# Fitting a nanobody to a LytTR family regulator

A lone tryptophan sits on a strand of our target, a LytTR family transcriptional regulator from Syntrophales. Its double ring is the largest side chain a protein can offer a partner. The would-be partner here is a 113-residue nanobody.

Target sequence: MPKKSIKELSQELEPNQFWQIHRSTIVNVSKIENVSRSLTGRGILKLKNRPDSLTVSRQYLYLFKQM

Starting nanobody: EVQLVESGGGVVQPGGSLRLSCVASRITSSLLAVAWYRQTPGNQRDWLATILLGGYSRYADSVKGRFTVSRDNAKNTVYLQMNSLRPEDTALYYCRDLTRNYWGQGTLVTVSS

The predicted pose of the binder on its target:
């Protein structure tokens, strides 16, 4: 079976909205409330209408570098 | 409420260029994700390009290599540079704030000889 990376999957889904933020995580940007930085410098995505947060790993911070 | 206003549309000959602007107002922070779409009569809005706060972008295959999206966060403005325009690029062009799901009113681009 052909293997698909998370990056390839995010581009095959609706590429306008689905972006990889971690080695194993794709986010729909329309669901993000805000983006902030942790004390360790990682990105934290707060989601709309949920208590949960997602981590943006360092290699994906370029997506949100003006945080 | 956020407001998005597109500008820069007009009439251009095939092969020409236009630069569209999308200016955001009534916001407290920079736009996290902005996309450009276009629409012809009787059709759905087609996605063209998305740019994130950090400047990274993606493009639909139909415009890759001809259109470039960019942003100036100090001015709360997103641009769409359209080069090598073709008659099939004639459409009403919209910007959209993807996180707040707001649309601009659109700016008309007409490509005709």
């Amino acid at each position: 079976m052909p293997k698909k990376s998370i990056k390839e999957l995010s581009q095959e889904l609706e590429p306008n909205q689905f972006w990889q933020i971690h080695r194993s995580t794709i986010v729909n940007v329309s669901k993000i409330e805000n983006v902030s930085r942790s004390l360790t410098g990682r990105g934290i995505l707060k989601l709309k209408n949920r208590p949960d947060s997602l981590t943006v790993s360092r290699q994906y911070l370029y997506l949100f570098k003006q945080m | 409420e956020v407001q998005l206003v597109e500008s820069g549309g007009g009439v251009v000959q095939p092969g020409g260029s236009l630069r569209l602007s999308c200016v955001a107002s009534r916001i407290t922070s920079s736009l996290l994700a902005v996309a450009w779409y276009r629409q012809t009569p009787g059709n759905q809005r087609d996605w063209l390009a998305t740019i994130l706060l950090g400047g990274y972008s993606r493009y639909a295959d139909s415009v890759k290599g001809r259109f470039t999206v960019s942003r100036d966060n100090a001015k709360n403005t997103v641009y769409l540079q359209m080069n090598s325009l073709r008659p099939e690029d004639t459409a009403l062009y919209y910007c959209r704030d993807l996180t707040r799901n707001y649309w601009g009113q659109g700016t008309l681009v007409t490509v005709s000889s």

Every structure and every change in binding below is a prediction, not a measurement. Each mutant is made from the best design so far, called the template. Numbering runs sequentially along each chain, not by an antibody scheme.

## 1. G54A

The first substitution adds a methyl group to a glycine in CDR2, the nanobody's second binding loop. The starting design has no reliable placement on the target, so its contacts are unknown. The binding outlook for G54A is likely negative. The mutant cannot be placed either, but the loop may need glycine's small size or backbone freedom.

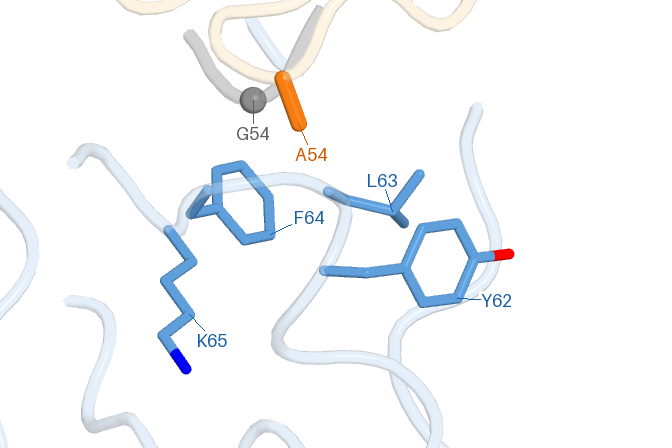
G54A with target Y62, L63, F64 and K65, showing the old side chain in gray, the new one in orange and the target's residues in blue. Dashes in these pictures mark polar contacts in a single prediction; the description keeps to bonds found in a majority of the models.

## 2. L53P

Next door in CDR2, leucine becomes proline. L53P is predicted to make the binder less sticky toward the target. There are no trustworthy contacts to consult, though proline's ring may restrict the loop's shape.

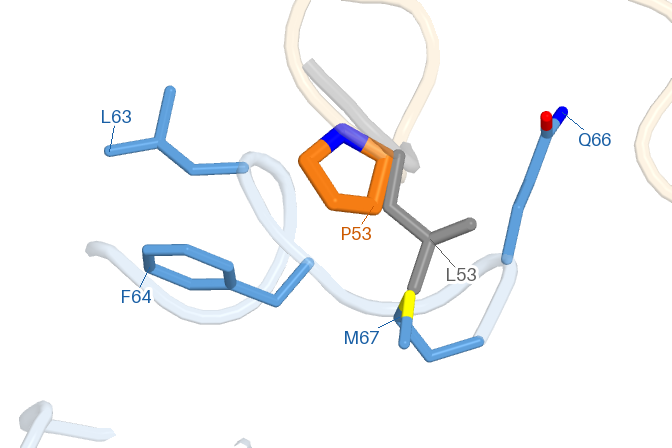
L53P with target L63, F64, Q66 and M67.

## 3. R96Q

In CDR3, a positively charged arginine becomes a neutral glutamine. The computed bottom line is that binding is about the same. With the binder's position still uncertain, the charge seems dispensable in this template.

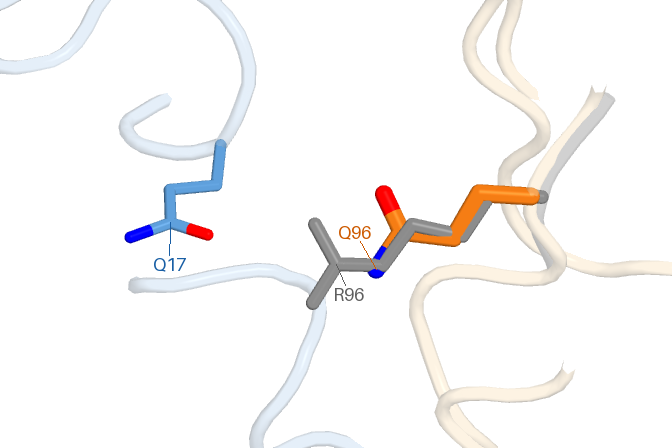
R96Q with target Q17.

## 4. S57K

A small CDR2 serine gives way to a long, charged lysine. Relative to the template, S57K does little to the predicted association. No clear binding mode emerges, but such tolerance would suit a side chain facing solvent.

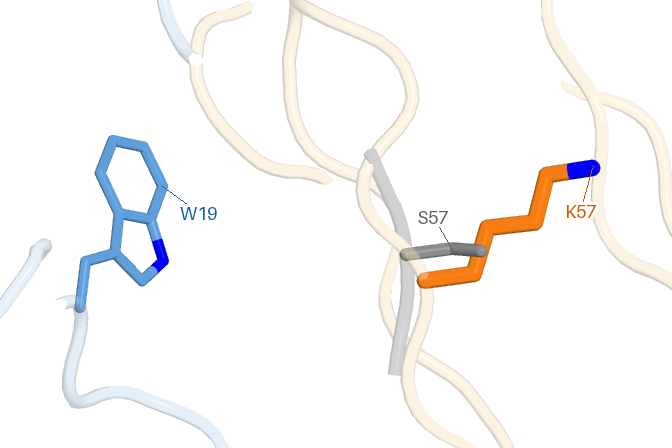
S57K with target W19.

## 5. R58M

Methionine replaces a CDR2 arginine, keeping a long side chain while removing its charge. The model reports impaired binding. Arginine's charge or hydrogen bonding may matter, though neither complex is certain enough to show how.

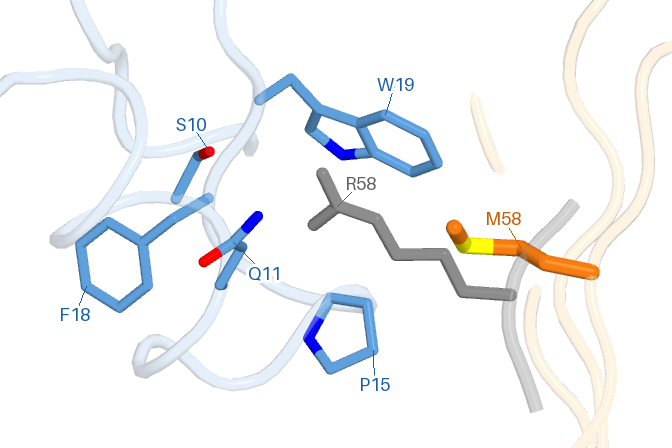
R58M with target S10, Q11, P15, F18 and W19.

## 6. L32N

In CDR1, leucine becomes asparagine, similar in size but polar. The predicted outlook for binding is negative. Contacts remain unresolved, so a preference for hydrophobic side chains here is only an inference.

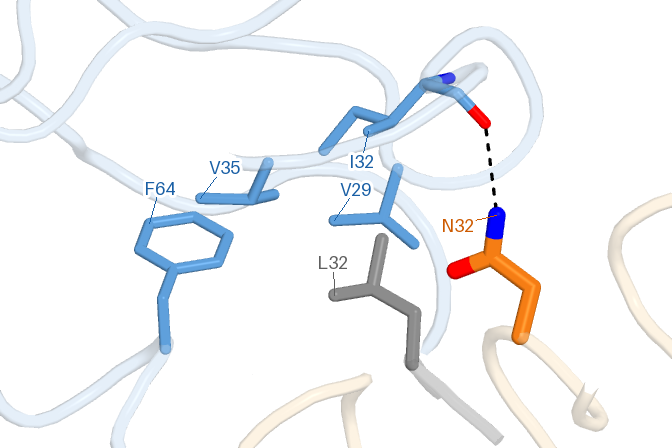
Binder L32N with target V29, I32, V35 and F64.

## 7. L53S

Back in CDR2, L53 becomes a small, polar serine. The modelled binder is hardly more or less sticky, and still has no settled position. Since serine is tolerated, proline's penalty probably comes from its backbone constraints more than from losing leucine.

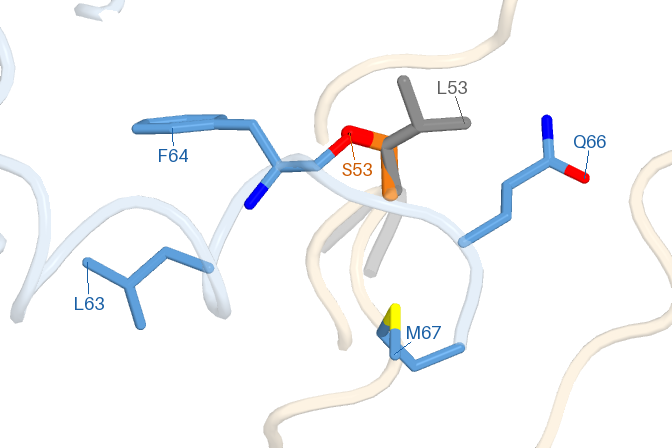
L53S with target L63, F64, Q66 and M67.

## 8. Y56T

Still on the starting design, a bulky CDR2 tyrosine with unknown contacts becomes threonine. The bottom line is improved predicted binding, and this mutant becomes the template.

The nanobody now has a credible position, with T56 nestled against target W19, Y62 and L63. A short, branched side chain plausibly fits among these large residues where tyrosine's ring cannot.

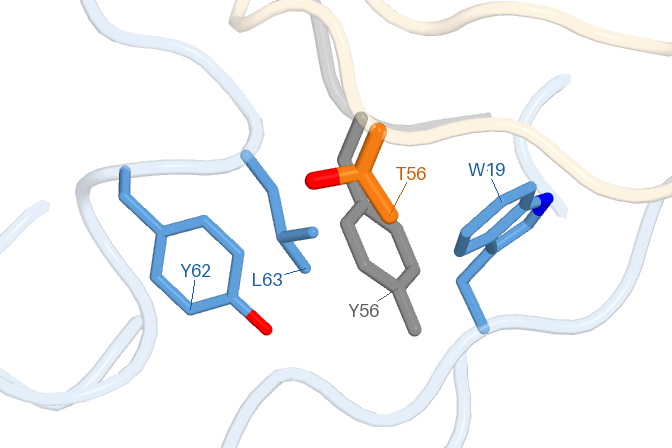
Y56T with target W19, Y62 and L63.

## 9. L98M

L98 in CDR3, which rests against target V29, becomes the more flexible methionine. Relative to the template, the computed association is essentially unaltered, so leucine stays.

M98 lies against target N16 and Q17 instead, while binder L32 loses its contact with target F64. The gains and losses may simply cancel.

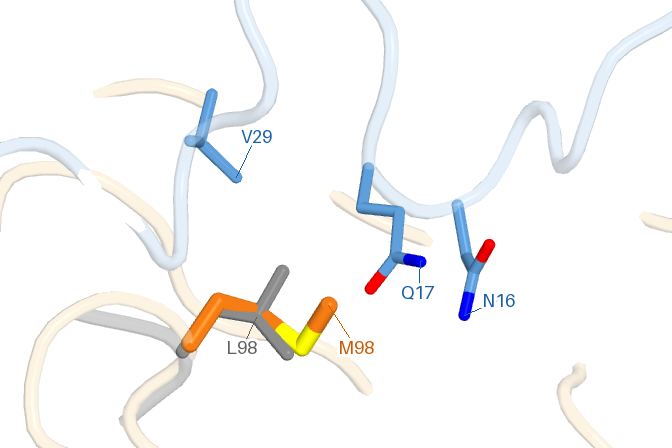
L98M with target N16, Q17 and V29.

## 10. L52I and L53F

Two CDR2 leucines change together. L52, which touches target W19 and L63, becomes isoleucine, and L53, which touches target F64 and Q66, becomes phenylalanine. The model reports severely impaired binding.

The binder no longer has a dependable placement. Branching nearer the backbone at 52 or a ring at 53 could spoil a close fit, but this pair cannot tell us which is responsible.

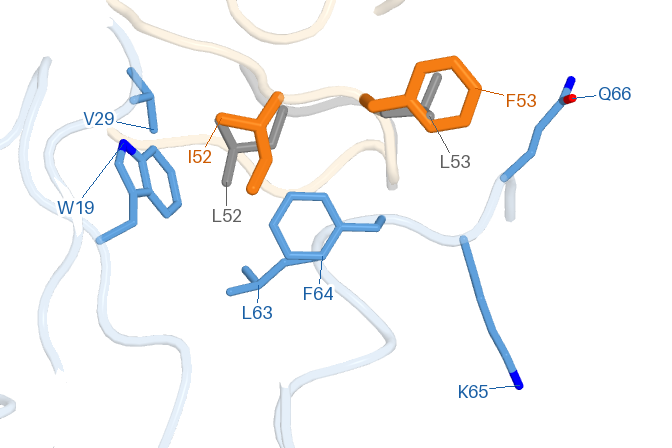
L52I and L53F with target W19, V29, L63, F64, K65 and Q66.

## 11. G54E

In the current template, G54 makes a backbone-to-backbone hydrogen bond with target L63. Here it becomes glutamate. The predicted binding outlook is strongly negative, and the docking becomes uncertain.

Alanine and glutamate both fare worse than glycine, so charge alone is an unlikely explanation. The close approach of the two backbones may require a residue without a side chain.

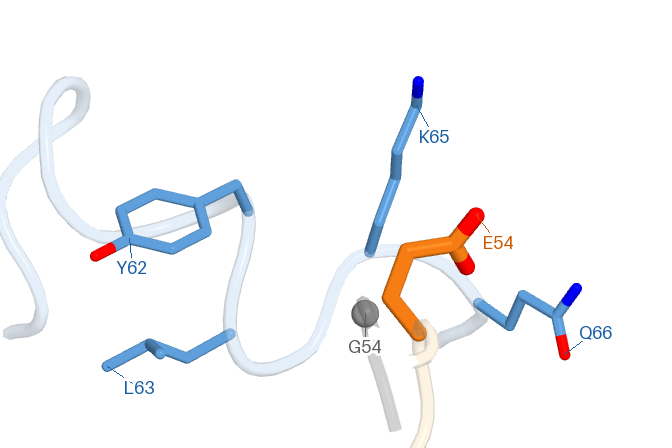
G54E with target Y62, L63, K65 and Q66.

## 12. L52F

L52, seated against target W19 and L63, now changes alone, to phenylalanine. L52F is expected to make the binder far less sticky.

No convincing arrangement of the complex remains. Both side chains are hydrophobic, which suggests a problem of shape, with too little room for a rigid ring.

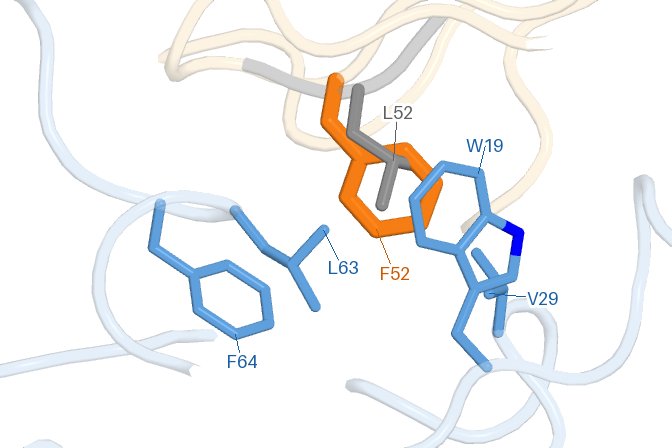
L52F with target W19, V29, L63 and F64.

## 13. L32I and G55S

Binder L32, which leans on target I32, V35 and F64, becomes isoleucine. In CDR2, G55 has no consistent target contact and becomes serine. The computed bottom line is improved binding, and both substitutions join the template.

The new isoleucine keeps leucine's partners and adds target N34, while S55 makes no lasting contact. Isoleucine may suit this hydrophobic patch better, or serine may steady the loop. Neither is tested alone.

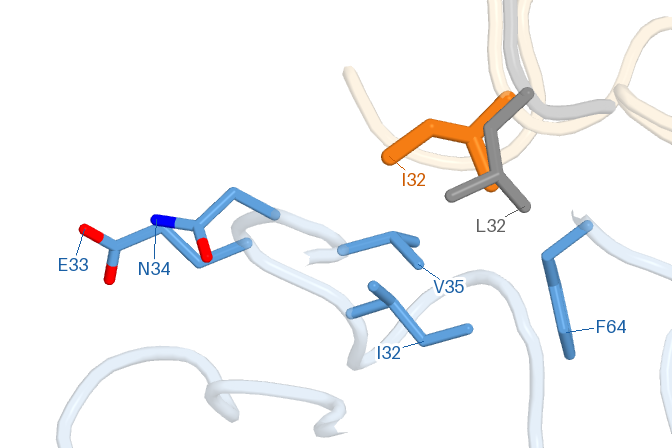
Binder L32I with target I32, E33, N34, V35 and F64.

## 14. T50M

T50 in CDR2 hydrogen-bonds to the backbone of target N16 and touches target W19. It becomes methionine. Relative to the template, T50M strengthens the predicted association and is carried forward.

M50 gives up the hydrogen bond and lies against both N16 and W19. Other binder residues adjust: L52 reaches target V29, framework Y37 switches its hydrogen bond from target N16 to E14, and R58 moves one from the backbone of target P15 to that of N16. The gain may come from methionine's longer hydrophobic reach, from these shifts, or from both.

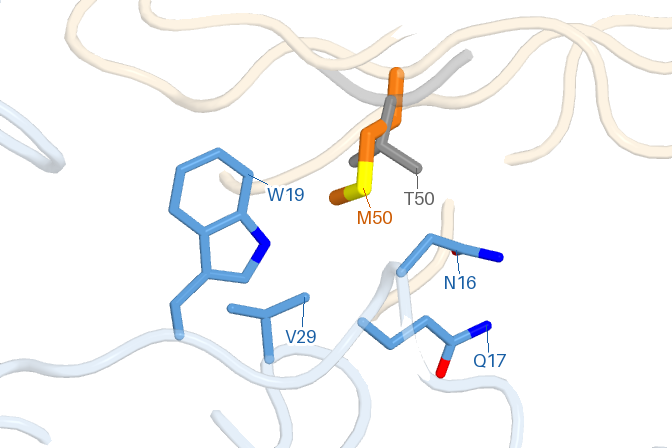
T50M with target N16, Q17, W19 and V29.

## 15. S30D and S57A

S30 in CDR1, hydrogen-bonded to target Q66, becomes aspartate. S57, which only grazes target W19, becomes alanine. The model reports roughly unaltered binding, and the template stays.

D30 keeps the bond to Q66, and A57 still just brushes W19, so each probably does its predecessor's job. Binder Y37 loses its bond to target E14 with no evident net cost.

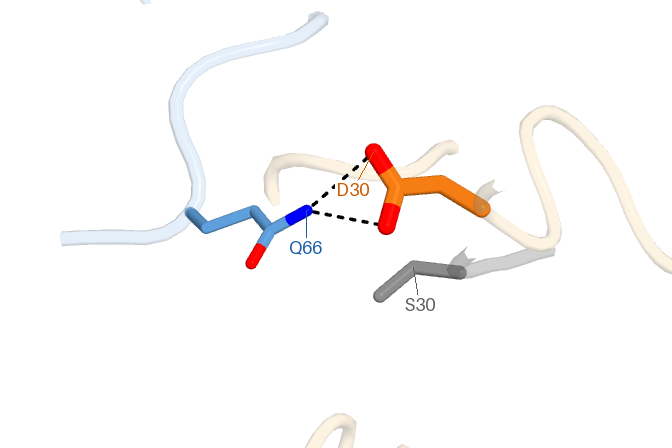
S30D with target Q66.

## 16. S29G and S30D

S30, the partner of target Q66, again becomes aspartate, while its neighbor S29, which has no stable target contact, becomes glycine. The binding outlook is likely neutral, and neither substitution is kept.

D30 again bonds to Q66, and G29 picks up no partner. The glutamine appears to accept either a hydroxyl or a carboxylate.

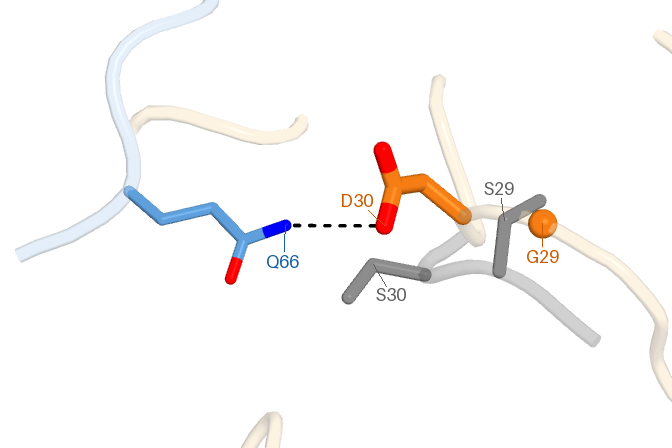
S29G and S30D with target Q66.

## What this target wants

The best design is mutant 14, which carries L32I, T50M, G55S and Y56T. Its predicted binding is far better than the starting design's, although confidence in the modelled interface is only moderate.

Final nanobody: EVQLVESGGGVVQPGGSLRLSCVASRITSSLIAVAWYRQTPGNQRDWLAMILLGSTSRYADSVKGRFTVSRDNAKNTVYLQMNSLRPEDTALYYCRDLTRNYWGQGTLVTVSS

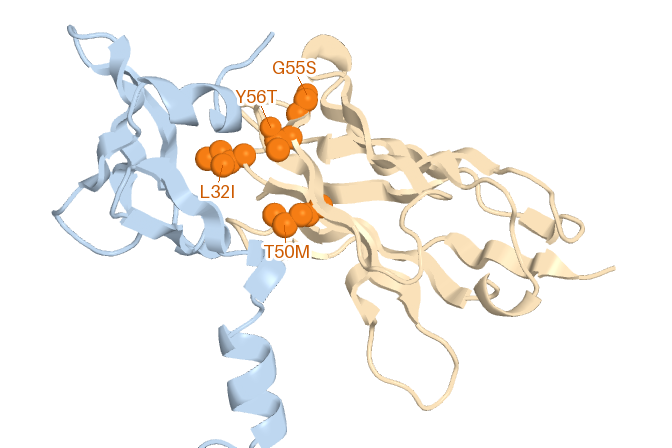
The final complex, with the target in pale blue, the binder in pale orange and side chains that differ from the start as orange spheres.

The predictions favor a CDR2 closely fitted around target W19 and L63. That means methionine at binder position 50, leucine at 52, a compact threonine at 56, and glycine at 54 for the backbone hydrogen bond. They also favor arginine at 58, which in the final model lies against W19 and bonds to the backbones of target N16 and F18. In CDR1, position 32 does best with a branched hydrophobic side chain facing target I32, V35 and F64.

Other positions look more forgiving. The binder tolerates aspartate at 30, lysine or alanine at 57, and methionine at 98. R96 forms a salt bridge with target E14 in the final model, so its tolerance of glutamine in the starting design may not carry over.

The predictions argue against aromatic rings at 52 or 56, proline at 53, a side chain at 54, asparagine at 32 and methionine at 58. Around the target's tryptophan, they favor a matching shape over sheer hydrophobic bulk.